# Redesigning a minibinder against a DUF3151 protein

The target is a DUF3151 domain-containing protein from Actinomycetota, and the binder has 68 residues.

Target sequence: MSDEALVDALSQAVISGRRDAVAAVVADWPRHLAGWACLGDLGRDPMESYAAYRVGYHRGLDRLRQSGWRGSGYVRWQHPTNRGFLRSLAGLARIADLIGEQDEAERCELFLHQLDPGWSHTLLEEST

Starting design: NEEEDDENDPELQALLAAAAGPDLPSPDEQFRMFERAVDRAGRNQRKFARALDAYVTLLKRYPARKRQ

Predicted starting complex, target first:
């Protein structure tokens, strides 16, 4: 298990700013939620971003449920293991707003605040 | 021979066929097809890229209807 290799590869790909580099890391580690979130950030269009964020969100939700989450516990940004999931959900909210799906954007935003009562989109700026 | 490997990948082929066909699977089925294709692709970055492009194609057909 090479957690340092994954973290280094993703960090290098993100620093490069190259979507293809991030996509290659995601292909090598498709269970890493933060990788999907990073790919979503670099999507070539809103639908490519949505596709990546949806994987990070859906697999993140599966992981939470497998660990005992039943829909009411907090999932806070301060814990780094939650950040890939939260970034993905925030990404879905952003895309929903961008493409005019306002009910979905609001649902995602409400869910973010349910999961982390201190949620603010400025938290995304801390990821360096 | 890499193209032959793609042609023998049933999950990738099903997703590609859905993206090219006239019938639009439900959003949940589109996602499940995409998940299966990327999981089967493993570390094959070409298959991964094709699967992602196909899923994005399907997504673009779906949101276009909402702009009406």
């Amino acid at each position: 298990m090479s957690d340092e290799a994954l973290v280094d590869a993703l960090s290098q790909a993100v620093i490069s700013g190259r979507r293809d580099a991030v996509a290659a890391v995601v292909a090598d580690w498709p269970r890493h939620l933060a990788g999907w979130a990073c790919l979503g950030d670099l999507g070539r269009d809103p639908m490519e971003s949505y596709a990546a964020y949806r994987v990070g969100y859906h697999r993140g939700l599966d992981r939470l449920r497998q660990s005992g989450w039943r829909g009411s516990g907090y999932v806070r940004w301060q814990h780094p293991t939650n950040r890939g999931f939260l970034r993905s959900l925030a990404g879905l909210a952003r895309i929903a707003d961008l493409i005019g799906e306002q009910d979905e954007a609001e649902r995602c935003e409400l869910f973010l605040h349910q999961l982390d009562p201190g949620w603010s989109h400025t938290l995304l700026e801390e990821s360096t | 021979n890499e193209e032959e490997d793609d042609e023998n990948d049933p999950e990738l082929q099903a997703l590609l066929a859905a993206a090219a066909g006239p019938d639009l699977p439900s959003p949940d089925e589109q996602f499940r097809m995409f998940e299966r294709a990327v999981d089967r692709a493993g570390r094959n970055q070409r298959k991964f890229a094709r699967a992602l492009d196909a899923y994005v194609t399907l997504l673009k057909r779906y949101p276009a209807r909402k702009r009406q």

The starting design rests on the target through its third and fourth helices. Helix 3 lays two phenylalanines over the target's W36, R54, V55 and H58, while its acidic residues pair with R54 and R59. Helix 4 runs from the target's A24 and A27 across to M47, Y50 and A51, with salt bridges to R44 and D45.

All structures and binding effects here are computed, and none comes from experiment. Each mutant is built from, and compared with, the best design so far, called the working design.

1. The first mutant combines V56A and L59I in helix 4, where the valine contacts the target's M47 and E48 and the leucine covers M47, Y50 and A51. Predicted binding is sharply reduced, and no reliable pose emerges. Shortening one side chain and reshaping its neighbour may spoil the fit around M47.

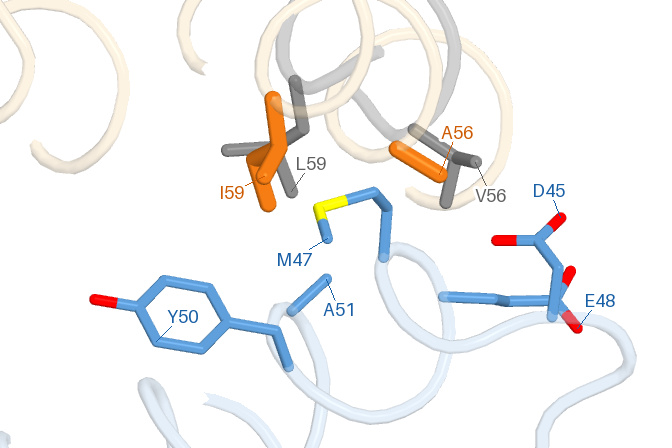
V56A and L59I near M47, E48, Y50 and A51, with old side chains gray, new ones orange and target residues blue. Here and below, any dashes link polar atoms that lie close in one sampled model; the text goes by what most predictions agree on, which may be fewer bonds.

2. E35W replaces a helix 3 glutamate that forms a salt bridge with the target's R59. Predicted binding is improved, and this becomes the working design. The tryptophan lies against the target's P30, R31, V55 and R59, and binder V38 now reaches P30. The added nonpolar contact seems to outweigh losing the salt bridges from both E35 and binder D39.

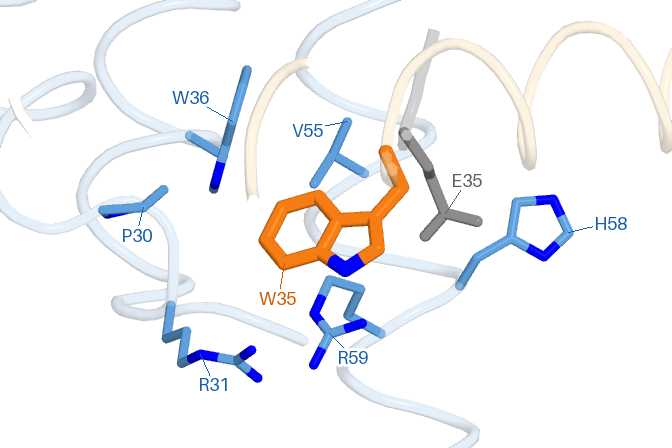
E35W beside the target's P30, R31, V55 and R59.

3. F31N exchanges the ring lying on the target's V55 and H58 for a small amide. The replacement is predicted to be very damaging. Asparagine keeps H58 and hydrogen-bonds to R59 but leaves V55, a loss of nonpolar cover that appears costly in this particular background.

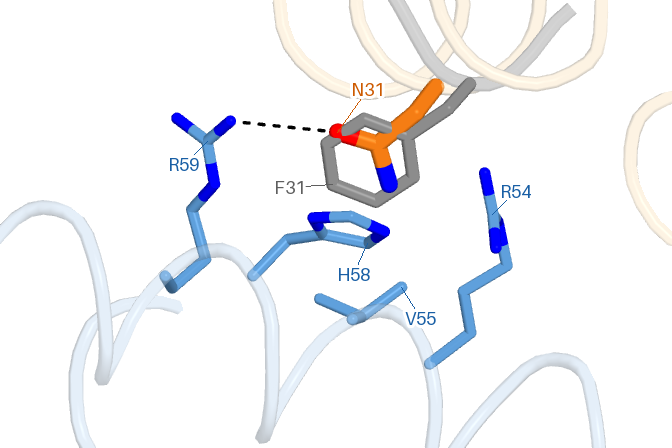
F31N with the target's V55, H58 and R59.

4. Next come W35D, Q45P and L52F. The tryptophan covers the target's P30, R31, V55 and R59, the glutamine hydrogen-bonds to its D28 and A24 backbone, and the leucine touches E48. Predicted binding is greatly reduced. D35 pairs with R59 and F52 reaches W36, E48, A51 and A52, but P45 only grazes A27. Proline sacrifices the hydrogen bonds and may disturb helix 4, though any of the three could be responsible.

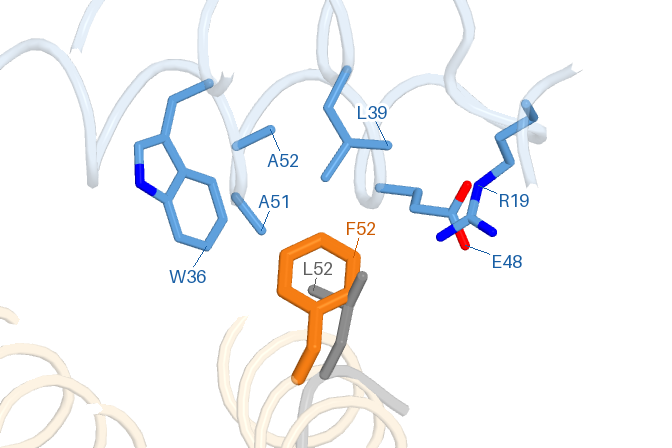
L52F among the target's W36, E48, A51 and A52.

5. V56L enlarges the valine on the target's M47 and E48, while R65W replaces an arginine that just brushes E101. The pair is predicted to be highly damaging, leaving the binder without a dependable placement. Position 56 may have little spare room, but the tryptophan's effect cannot be separated.

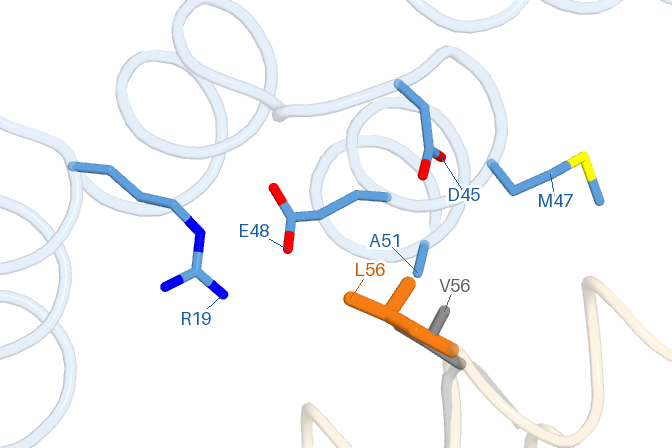
V56L near the target's M47, E48 and A51.

6. R43F changes a loop arginine resting against the target's D28, and R65L changes the one at the edge of E101. Predicted binding is reduced by a wide margin, and the pose becomes uncertain. Both replacements remove positive charge near acidic target residues, which may be the cause.

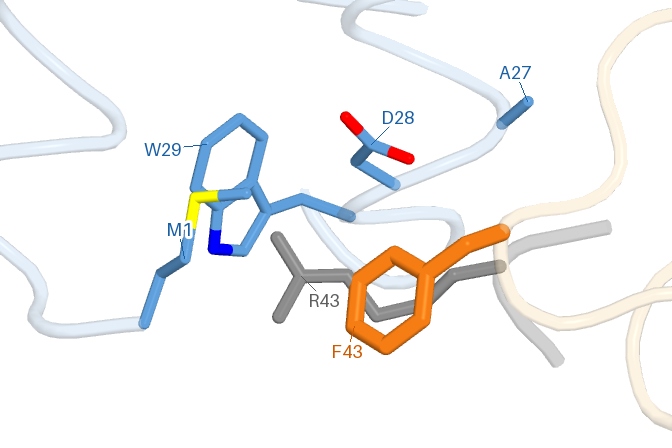
R43F beside the target's A27, D28 and W29.

7. This mutant carries R43E, D53F and Y55E. On the target, the arginine contacts D28, the aspartate pairs with R44, and the tyrosine touches A51 and hydrogen-bonds to R54. Together they are predicted to be severely damaging, with no trustworthy complex. Plausible causes include an acid near the target's D28, a lost salt bridge and a charge placed over nonpolar A51.

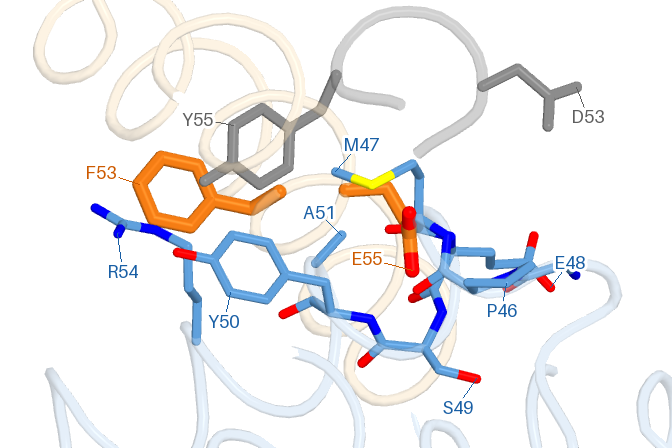
Y55E and D53F, overlaid on the working design's pose, near the target's E48, A51 and R54.

8. R43P puts proline in the loop beside the target's D28, and F48L replaces the ring nestled among A23, V26, A27 and W36. Predicted binding is strongly reduced, and the model settles on no convincing arrangement. Leucine may underfill that hydrophobic patch, or proline may bend the loop unfavorably.

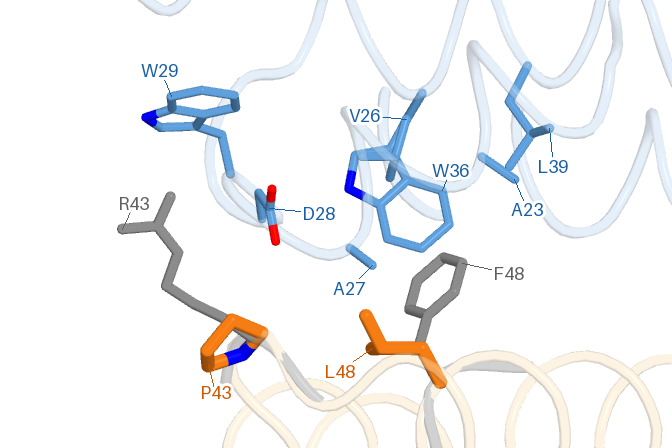
F48L and R43P, overlaid on the working design's pose, with the target's V26, A27, D28 and W36.

9. F34V shrinks the helix 3 residue that contacts the target's W36 and V55. On its own, this is predicted to be very damaging, and the binder cannot be placed with confidence. Valine is probably too short to span the two residues, and it is also less suited to a helix.

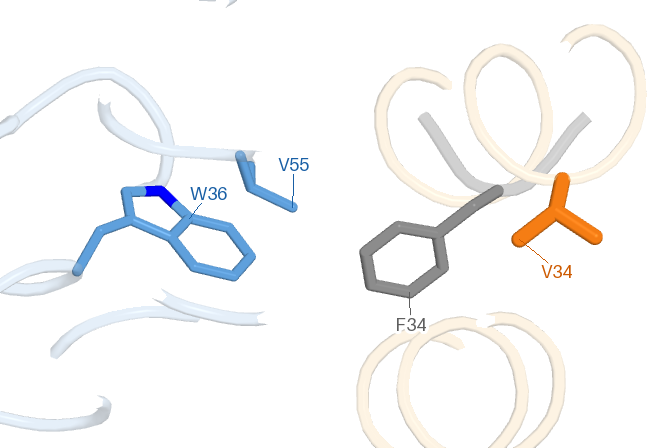
F34V facing the target's W36 and V55.

10. F31L changes the ring on the target's V55 and H58, and Q45R changes the glutamine bonded to its A24 and D28. The combination is predicted to be advantageous and becomes the working design. Leucine keeps both contacts, while arginine lies along A24 and A27 and forms a salt bridge with the target's D28. That charge pairing is a reasonable explanation, although neither replacement is tested alone.

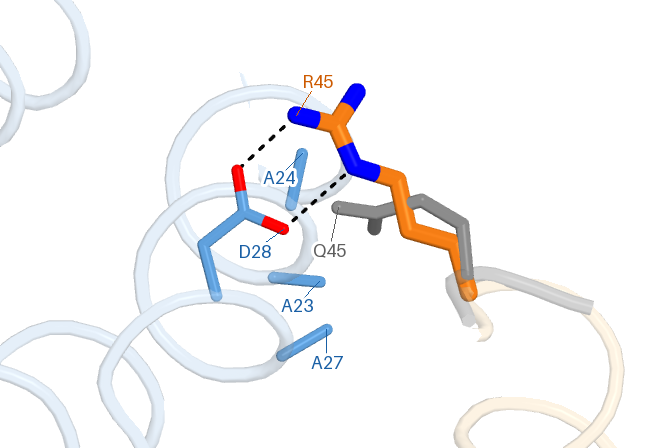
Q45R with the target's A24, A27 and D28.

11. F48L is paired with L52D. The phenylalanine sits on the target's V26, A27 and W36, and the leucine lightly touches R19, L39, E48 and A51. Predicted binding is heavily reduced, with no credible pose. Besides losing the ring, this mutant puts an acid near the target's E48, where it may be repelled.

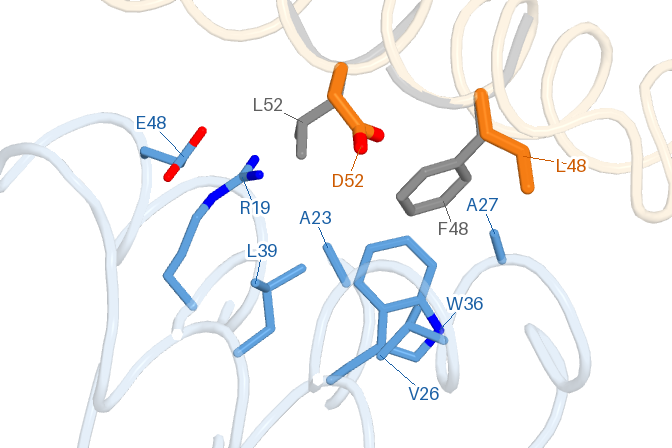
F48L and L52D, overlaid on the working design's pose, near the target's W36, L39 and E48.

12. L59N makes a polar residue of the leucine that now rests on the target's A51. This is predicted to be damaging. Asparagine still reaches A51, but binder D53 and Y55 lose their bonds to the target's R44 and R54. An amide probably suits this nonpolar spot less well.

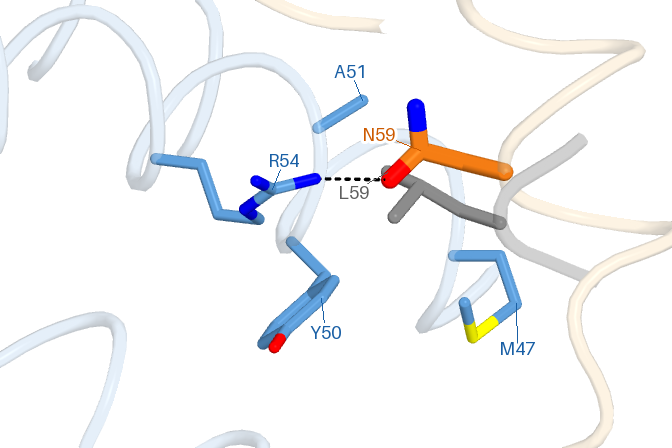
L59N beside the target's M47, Y50 and A51.

13. W35E returns glutamate in place of the tryptophan on the target's P30, R31, V55 and R59. Predicted binding is essentially unchanged, so the working design keeps W35. Glutamate hydrogen-bonds to H58, and both it and binder D39 pair with R59. With L31 and R45 present, these polar contacts seem to be worth about as much as the ring.

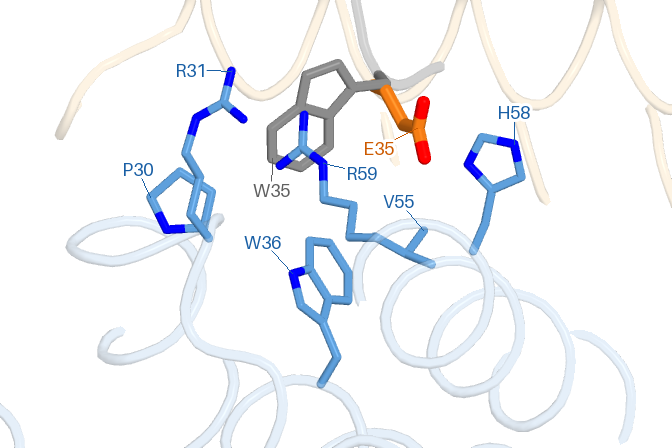
W35E near the target's R31, H58 and R59.

14. L52H alters the leucine skimming the target's R19, L39, E48 and A51, while K60A removes a lysine that pairs with D45 and leans on M47. Predicted binding is much reduced, and no firm pose is found. The missing salt bridge, the more polar residue at 52, or both could account for it.

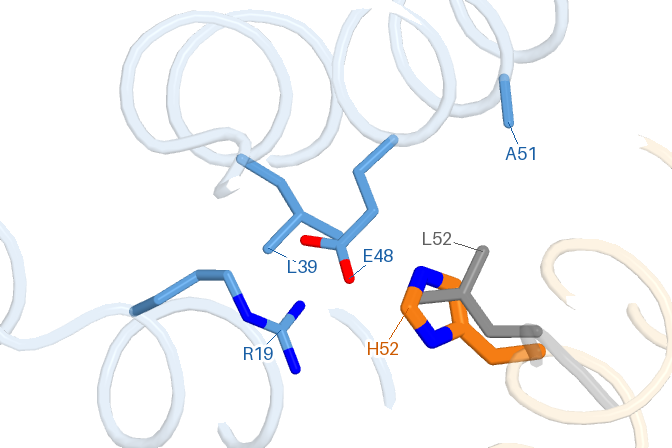
L52H among the target's R19, L39, E48 and A51.

15. D53H replaces an aspartate that pairs with the target's R44 but also lies near its like-charged E48. Predicted binding is reduced. Histidine makes no lasting contact, and binder D28 loses its salt bridge to the target's R54. The attraction to R44 apparently outweighs any repulsion from E48.

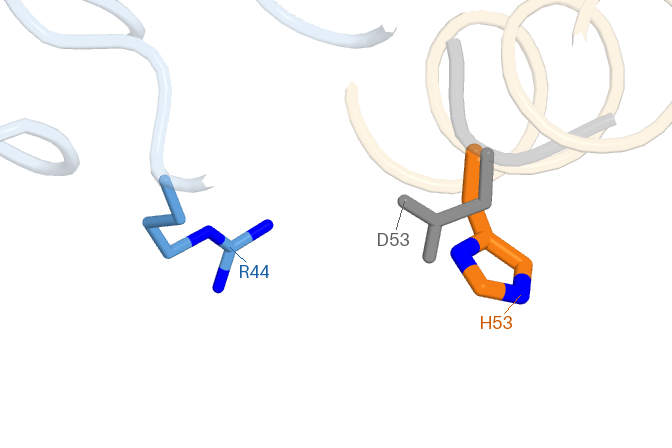
D53H and the target's R44.

16. This mutant combines L31N, W35E and P63F. The leucine touches the target's V55 and H58, the tryptophan covers P30, R31, V55 and R59, and the proline has no steady partner. Predicted binding is improved, and all three enter the working design. F63 reaches the target's M47, Y50, I99 and E101, N31 keeps H58, and E35 rests on R59, near the like-charged D62. Binder D28 and D39 gain bonds to H58 and R59. The new aromatic contact is a plausible source of the gain, but it is not isolated. Asparagine at 31, costly earlier, is evidently acceptable in this setting.

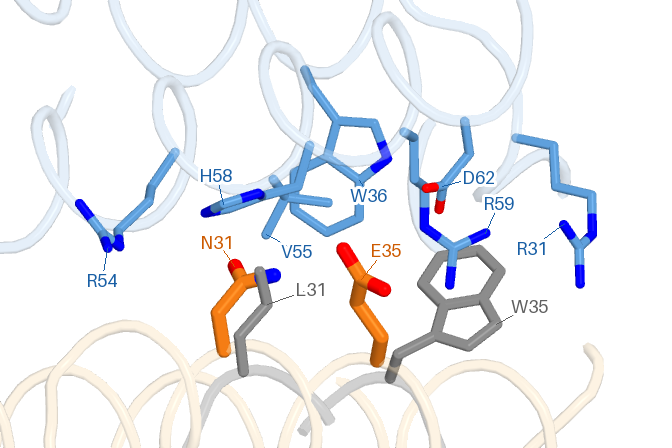
W35E and L31N with the target's V55, H58, R59 and D62.

17. R43W, R45H and F48Y come together. Both arginines contact the target's D28, R45 through a salt bridge, and the phenylalanine covers A23, V26, A27 and W36. The set is predicted to be highly damaging. W43 touches the target's M1 and D28, H45 offers a hydrogen bond in place of the salt bridge, and Y48 loses A23 and V26. Lost charge and a hydroxyl in a nonpolar patch may both contribute.

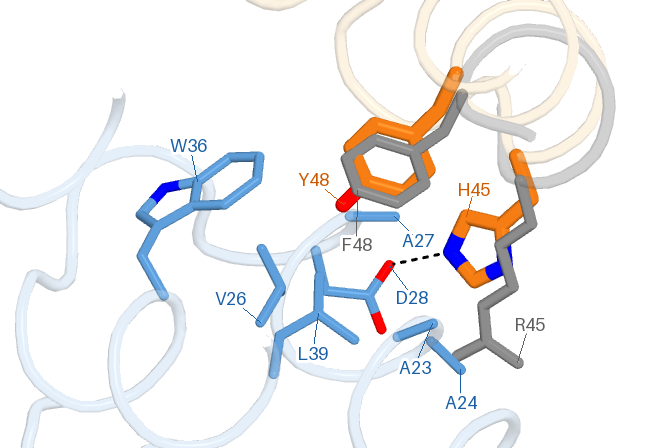
F48Y and R45H by the target's V26, A27, D28 and W36.

18. P27Y replaces a proline that grazes the target's R54, and V38F enlarges the valine on P30. Predicted binding is drastically reduced. Yet Y27 hydrogen-bonds to the target's Y50 and R54, and F38 reaches P30, W36 and R59. Binder D28 and R45 lose their bonds to the target's H58 and D28, but the contacts do not readily explain so large a drop.

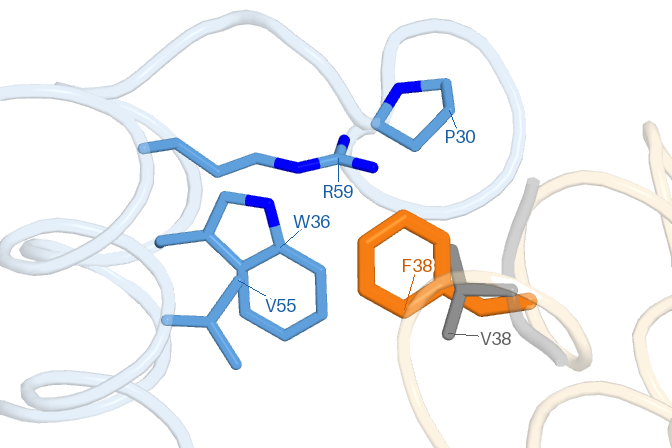
V38F with the target's P30, W36 and R59.

19. N31L changes the asparagine on the target's H58, and L59F changes the leucine on M47, Y50 and A51. The pair is predicted to be strongly damaging. L31 regains V55 and F59 adds R54, but binder D28 and D53 lose their bonds to H58 and R44. Since leucine served at 31 before, crowding by the larger ring at 59 is a possible, unproven cause.

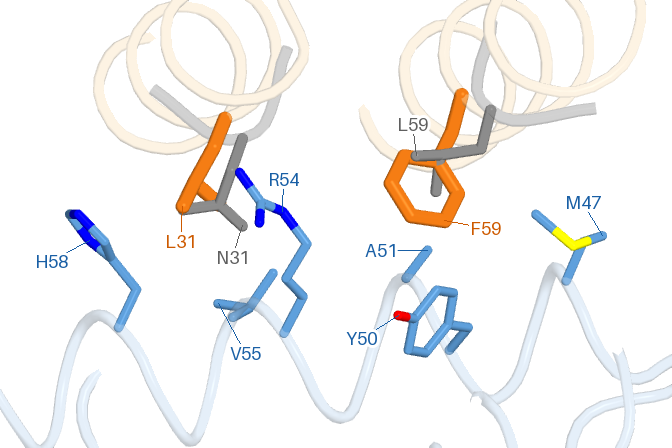
L59F and N31L along the target's M47, Y50, A51, V55 and H58.

The best design overall is mutant 16. It differs from the start by F31N, Q45R and P63F, has much improved predicted binding, and is modelled with a confident interface.

Final design: NEEEDDENDPELQALLAAAAGPDLPSPDEQNRMFERAVDRAGRNRRKFARALDAYVTLLKRYFARKRQ

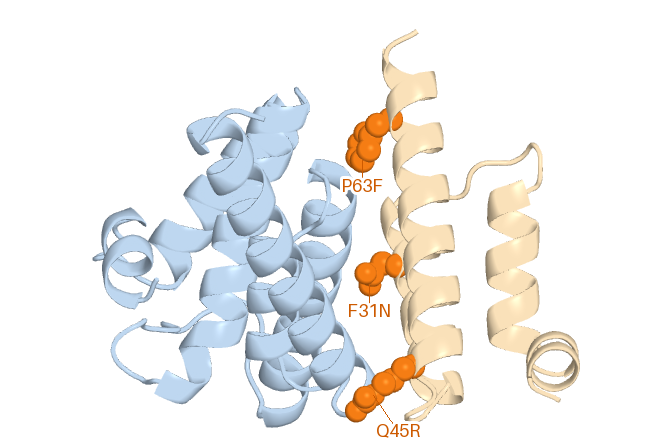
The final complex, with the target pale blue, the binder pale orange and side chains that differ from the start as orange spheres.

The predictions favor a nonpolar core spanning both helices. Binder F34 covers the target's W36 and V55, F48 covers A23, V26, A27 and W36, and F63 extends the interface to M47, Y50 and I99. Between F48 and F63 lie L52, Y55, V56 and L59, packed along the target's M47, E48, Y50 and A51. Single replacements support a large ring at 34 and a nonpolar side chain at 59, while the evidence for the others comes from combined changes.

Around that core, the predictions favor complementary charges. Acids at binder positions 28, 39 and 53 meet the target's R54, R59 and R44, while R45, K60 and K66 meet its D28, D45 and E101. Binder R43 also rests on the target's D28, and every mutant replacing it fares badly. Positions 31 and 35 depend on context, with leucine or asparagine workable at 31 and tryptophan or glutamate at 35.

The changes to avoid, by these predictions, are shrinking F34, making L59 polar and removing the acid at 53. Swapping F48, resizing V56 or adding bulk at 27, 38 or 59 also looks risky, even when the model shows extra contacts.